Researcher: Which surface of the target does this nanobody cover?

Modeller: It lies across a set of strands and a neighbouring loop on the zinc finger Ogr/Delta-type domain-containing protein from Desulfovibrionaceae. The structures and binding effects are computed estimates that experiments would have to confirm.

Researcher: The target sequence is: MRQVLVRCCKCGTKAAIESSKEVSDTLKQLYCCCRNPECGHTFVVNMEFSHTLSPSALDLPDALRQRIQEVTPAMQGQLFG

The starting nanobody, numbered sequentially rather than by an antibody scheme, is: QVQLQESGGGLVQPGGSLRLSCAASGYSGRVLYENWVRQAPGEGREWVSGIDLIEDDPYYADSVKGRFTIARDNVKNTLYLLMDSLKSDDTAVYYCARKEFDPYHYPFYDYWGQGTQVTVSS

Modelled complex:
């Protein structure tokens, strides 16, 4: 199974992700080791949520949900009945 | 808390062979890679060879390719450098170095040995 590819910024060699730390809901730190032993570079990559492209359905306005719930039983019977 | 101890150095004639060892003792975390680095009198340190213990791949400096072989015994926790066809410019103190990973405190550690002298003279 493939993981996110990380390359060492010093030599371009692939790096191994040795561990990660969930810093917050939107930020994860990847602890990386360059696979080139001559380079020996170890480093941290921040993986961070940037921005929304389309809103989550969980963000539907309460007003819209309330309008559906506020249809009274009498009106529902009139509409479907 | 890892201690590295090199051995196997000595005096040898040109064209001769030596095997260096680097034994590790103490608590050892996950070993990421190990290196041999040498320092000739009056010069800076020169990387000689390393092994990537993530993929178990050996690497060599151009000056030693075909003459030196790096190997590791995981059971004994010991790194080796087999040196063949030695030349006078291989004379140096040889150090082993190791990088380990420990996720609980300080994720990346460098450890160095004290060095072993290799002298190649006619």

What happens with the binder changes I54Y and E55Q in CDR2, plus F101R in CDR3?

Modeller: That design ranks worse, so the start remains the working design. Originally, I54 rests against target R35, E55 forms a salt bridge with it, and F101 covers target E18 and S19. Losing that charge pair or the ring may hurt, but no reliable pose emerges to explain the result.

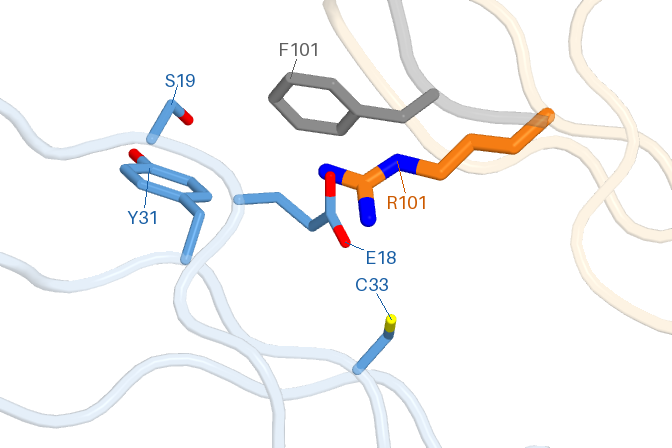
F101R is shown near target E18 and S19, with the old side chain gray, the new one orange and target residues blue. In every panel, a dashed line is a polar contact in that particular model; a bond that most other predictions lack is treated as absent in the text.

Researcher: What about Y59A in CDR2 with F108W in CDR3?

Modeller: The pair also ranks worse. Y59 lies against target P37, and F108 nestles among target E18, Y31, C32, C33 and T42. Alanine removes a ring and tryptophan may crowd its site, though the new pose is uncertain.

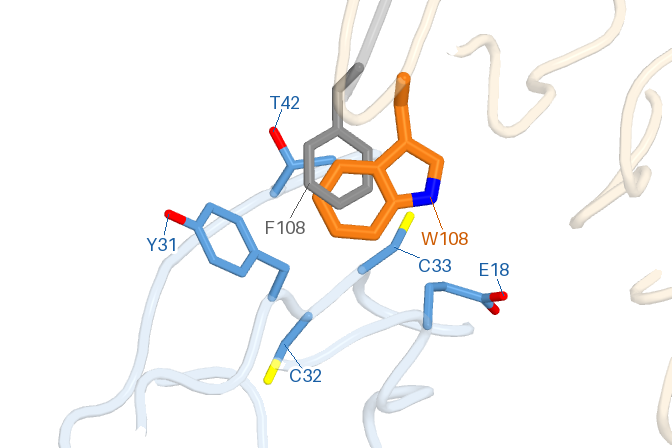
F108W is shown among target E18, Y31, C32, C33 and T42.

Researcher: And Y33L in CDR1 together with I54Y?

Modeller: This ranks far better and becomes the working design. L33 keeps the tyrosine's packing on target C33 and P37 and adds R35. The hydrogen bond from Y33 to the backbone of target G40 goes, but binder K99 now supplies one. Y54 retains the contact with target R35, reaches A16 and hydrogen-bonds to E18. Either change, or both, could drive the gain.

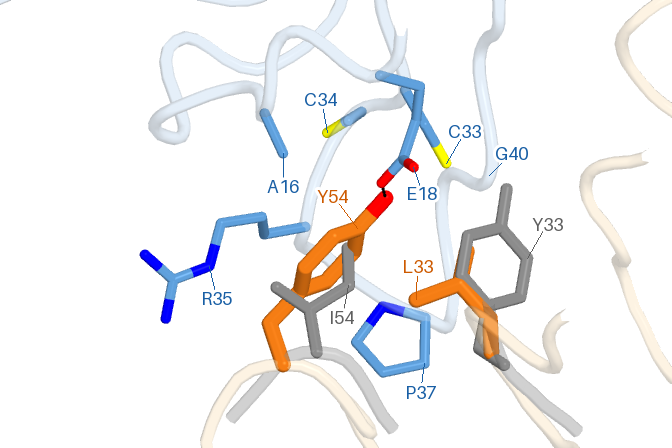
Y33L and I54Y are shown with target A16, E18, C33, R35, P37 and G40.

Researcher: How does L33N fare?

Modeller: It ranks far worse. Asparagine touches only target P37, giving up C33 and R35. Binder N35 also loses its packing on target P37, and K99 its hold on target G40. Since asparagine is close to leucine in size, this spot probably prefers a nonpolar side chain.

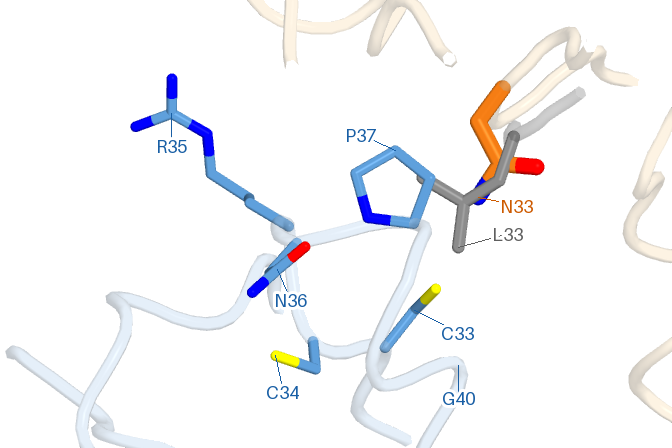
L33N is shown beside target C33, R35, P37 and G40.

Researcher: What does D52S do in CDR2?

Modeller: The design ranks far worse. D52 makes a salt bridge with target R35, and the short, neutral serine may offer too little in its place. Where it would sit is unresolved.

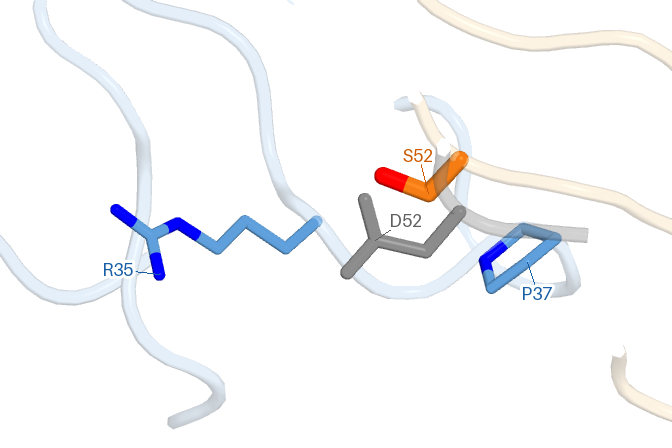
D52S is shown near target R35 and P37.

Researcher: And Y54H?

Modeller: Histidine ranks far worse, with no dependable pose. The tyrosine spans target A16 and R35 while hydrogen-bonding to E18, and a smaller ring plausibly cannot do both jobs.

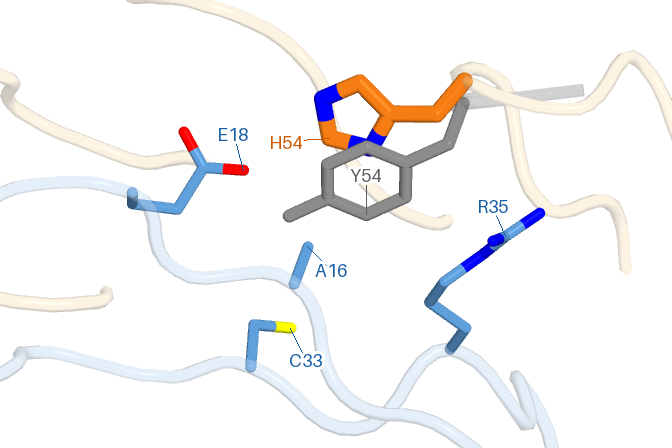
Y54H is laid onto the earlier pose beside target A16, E18 and R35.

Researcher: What about F101R on its own?

Modeller: It ranks far worse. Arginine gains a salt bridge with target E18 but loses the ring's contact with S19, and the binder shifts. Binder L32, L33 and W47 leave target C33, P37 and E38 respectively, while binder W47, Y59 and K99 pick up target P37, R35 and C33. The charge pair apparently cannot pay for the disturbed fit.

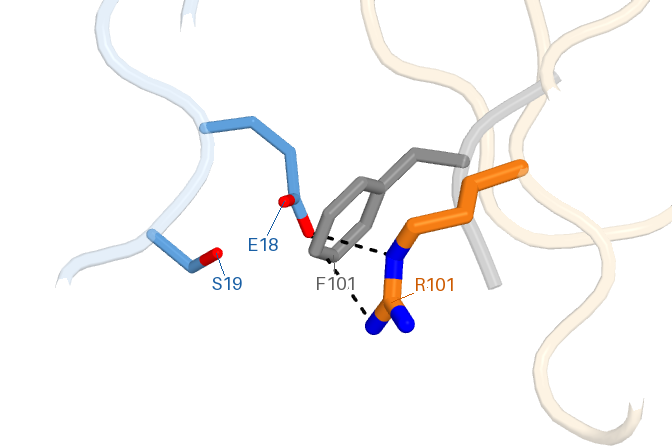
F101R is shown against target E18 and S19.

Researcher: How does D52N compare?

Modeller: It ranks better and is carried forward. The salt bridge with target R35 gives way to packing on that residue and a hydrogen bond to its backbone, although binder E55 stops packing there. Unlike aspartate, asparagine has a side chain that donates hydrogen bonds, and it reaches farther than serine, which may explain the preference.

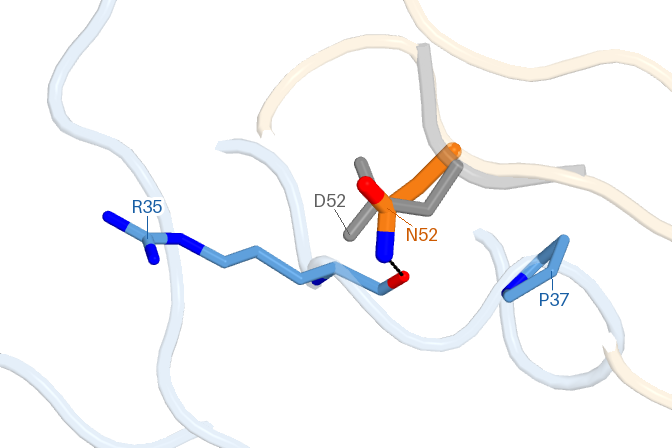
D52N is shown beside target R35 and P37.

Researcher: Suppose L33S comes with the reversions N52D and Y54I?

Modeller: That combination ranks far worse and cannot be placed reliably. It removes the leucine lying on target C33, R35 and P37, the asparagine bonded to the R35 backbone, and the tyrosine bonded to target E18. Each loss could contribute.

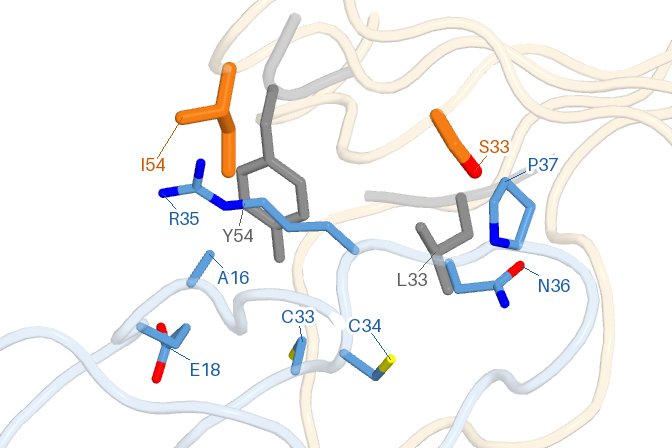
Y54I and L33S are shown with target A16, E18, C33, R35 and P37.

Researcher: What about Y59F with the CDR3 changes K99E and P107Y?

Modeller: Together they rank far worse. In the working design, Y59 touches target P37, P107 has no stable partner, and K99 lies along target G40 and T42, bonding to the G40 backbone. Glutamate cannot donate such a bond, but with simultaneous changes and no trustworthy pose, it is only a suspect.

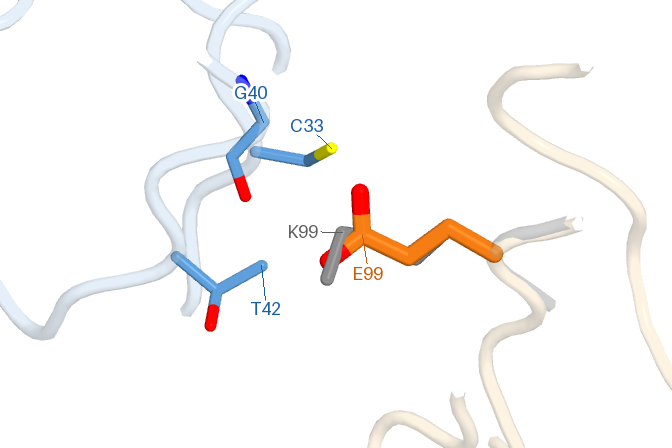
K99E is laid onto the earlier pose near target C33, G40 and T42.

Researcher: And N52G, F101H and P107S?

Modeller: This design ranks worse. H101 keeps the contacts with target E18 and S19 and adds a hydrogen bond to S19, while position 107 stays disengaged. G52, however, loses target R35, binder L33 leaves target C33, and binder N35 releases target P37. New packing elsewhere, including binder Y106 on target K21, seems insufficient compensation.

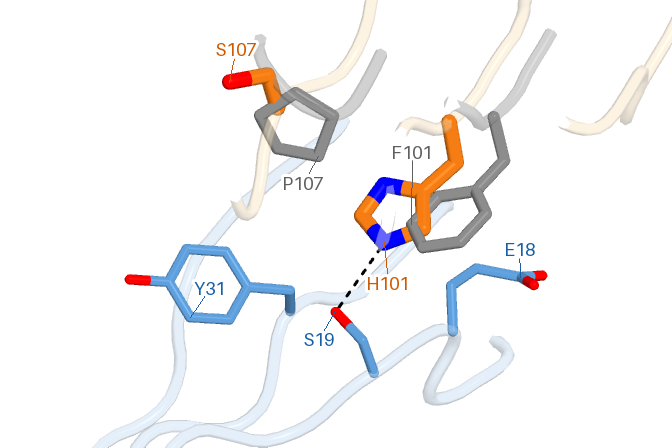
F101H and P107S are shown near target E18, S19 and Y31.

Researcher: What follows from G50E and I51V in CDR2?

Modeller: They rank far worse. Both original residues only graze target P37. Glutamate may not fit where glycine sits, or may be repelled by target E38, but the pose is too uncertain to tell, and valine's role is unknown.

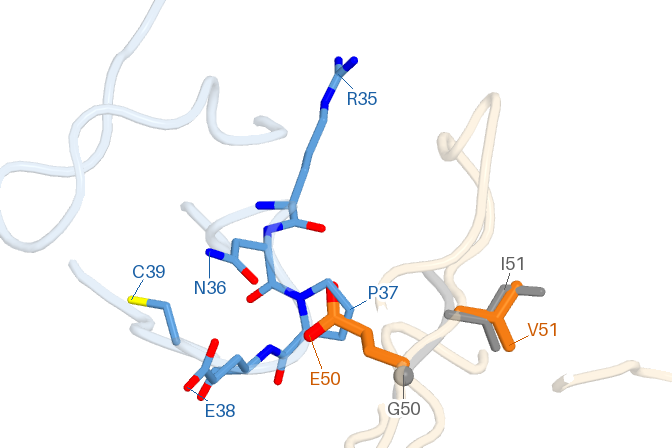
G50E and I51V are laid onto the earlier pose beside target P37 and E38.

Researcher: How about R30H in CDR1 with Y54L?

Modeller: The result ranks worse. H30 loses the arginine's salt bridge with target E18. L54 still touches target R35 but gives up A16 and E18, hydrogen bond included. Both changes withdraw from E18, so this design cannot apportion the cost.

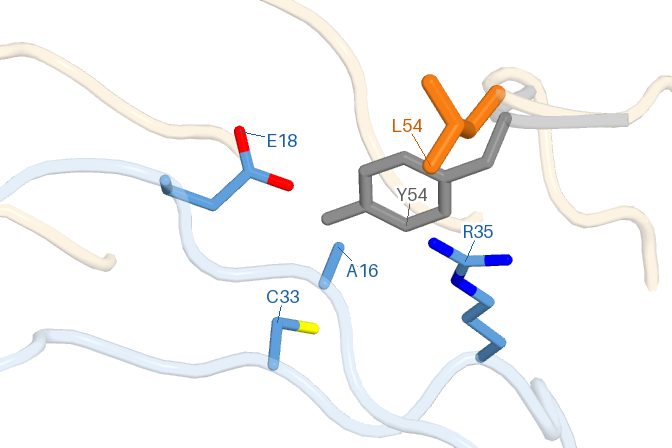
Y54L is shown with target A16, E18 and R35.

Researcher: And D56G in CDR2 with H105Y and P107K in CDR3?

Modeller: That ranks better, and all three join the working design. None of these positions contacts the target consistently, before or after. Elsewhere, binder R30 gains a hydrogen bond to the target E18 backbone, F101 reaches target Y31 and Y106 meets target K21, while N52 loses its packing on target R35. The benefit may be indirect, through loop shape or charge.

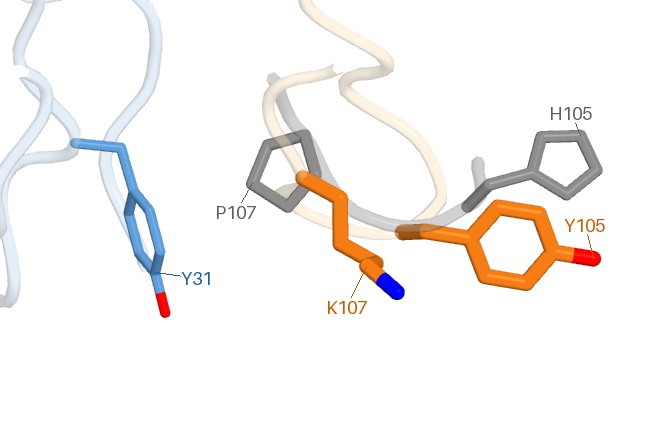
P107K and H105Y are shown with target Y31.

Researcher: What about L32Y in CDR1 with N52E?

Modeller: The pair ranks far worse. Y32 keeps leucine's contacts with target E18 and C33, adding A16 and a hydrogen bond to E18. E52 trades the backbone bond to target R35 for packing and a salt bridge, and binder F108 slips off target E18. Those losses may outweigh the gains, but the contacts do not readily explain so large a drop.

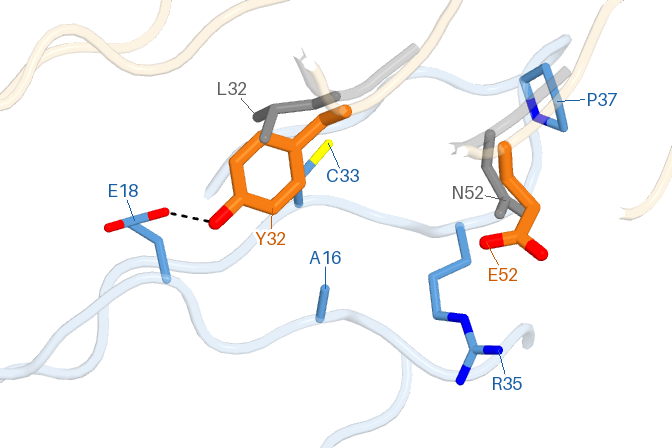
L32Y and N52E are shown among target A16, E18, C33 and R35.

Researcher: What does R30D do?

Modeller: It ranks about the same, and the working design keeps arginine. The salt bridge and backbone bond to target E18 vanish, aspartate puts a like charge nearby, and binder F108 loses target C33. The contacts would suggest a penalty, so perhaps that salt bridge contributes little.

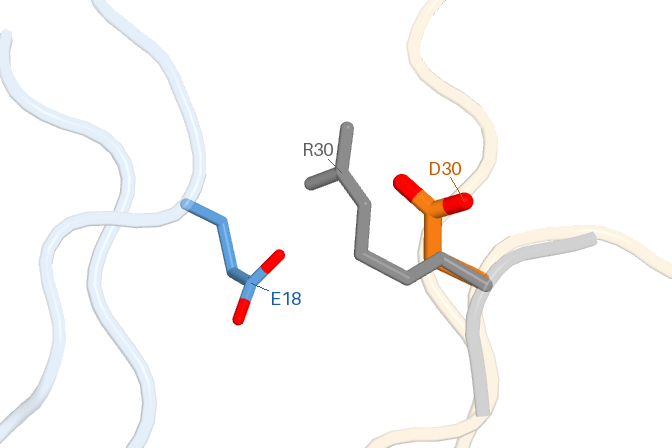
R30D is shown beside target E18.

Researcher: Which design is best overall?

Modeller: The one carrying Y33L, D52N, I54Y, D56G, H105Y and P107K. It ranks far better than the start, and its interface is predicted with confidence. Its sequence is: QVQLQESGGGLVQPGGSLRLSCAASGYSGRVLLENWVRQAPGEGREWVSGINLYEGDPYYADSVKGRFTIARDNVKNTLYLLMDSLKSDDTAVYYCARKEFDPYYYKFYDYWGQGTQVTVSS

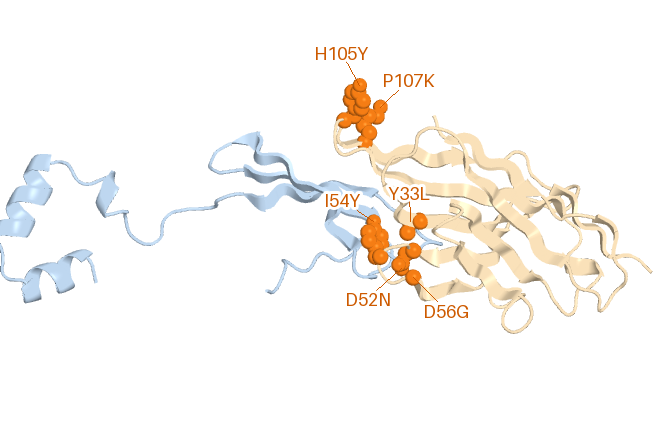
The final complex shows the target in pale blue, the binder in pale orange and side chains that differ from the start as orange spheres.

Researcher: So what does this target want from a binder?

Modeller: The predictions favor a nonpolar leucine at binder position 33 against target C33 and P37, a neutral amide at 52 bonding to the target R35 backbone, and tyrosine at 54 spanning target A16, E18 and R35. At binder position 101 they prefer phenylalanine, covering target E18, S19 and Y31.

The favored design also keeps binder L32 and F108 on the strands, N35 and Y59 at target P37, E55 paired with target R35, and K99 bonded to target G40, although no design isolates their contributions.

The predictions argue against small polar residues at binder position 33, serine at 52, histidine at 54 and arginine at 101, and more tentatively against glutamate at 50 or 99. An extra salt bridge is a poor guide here: close packing and well-placed hydrogen bonds appear to matter more for predicted binding.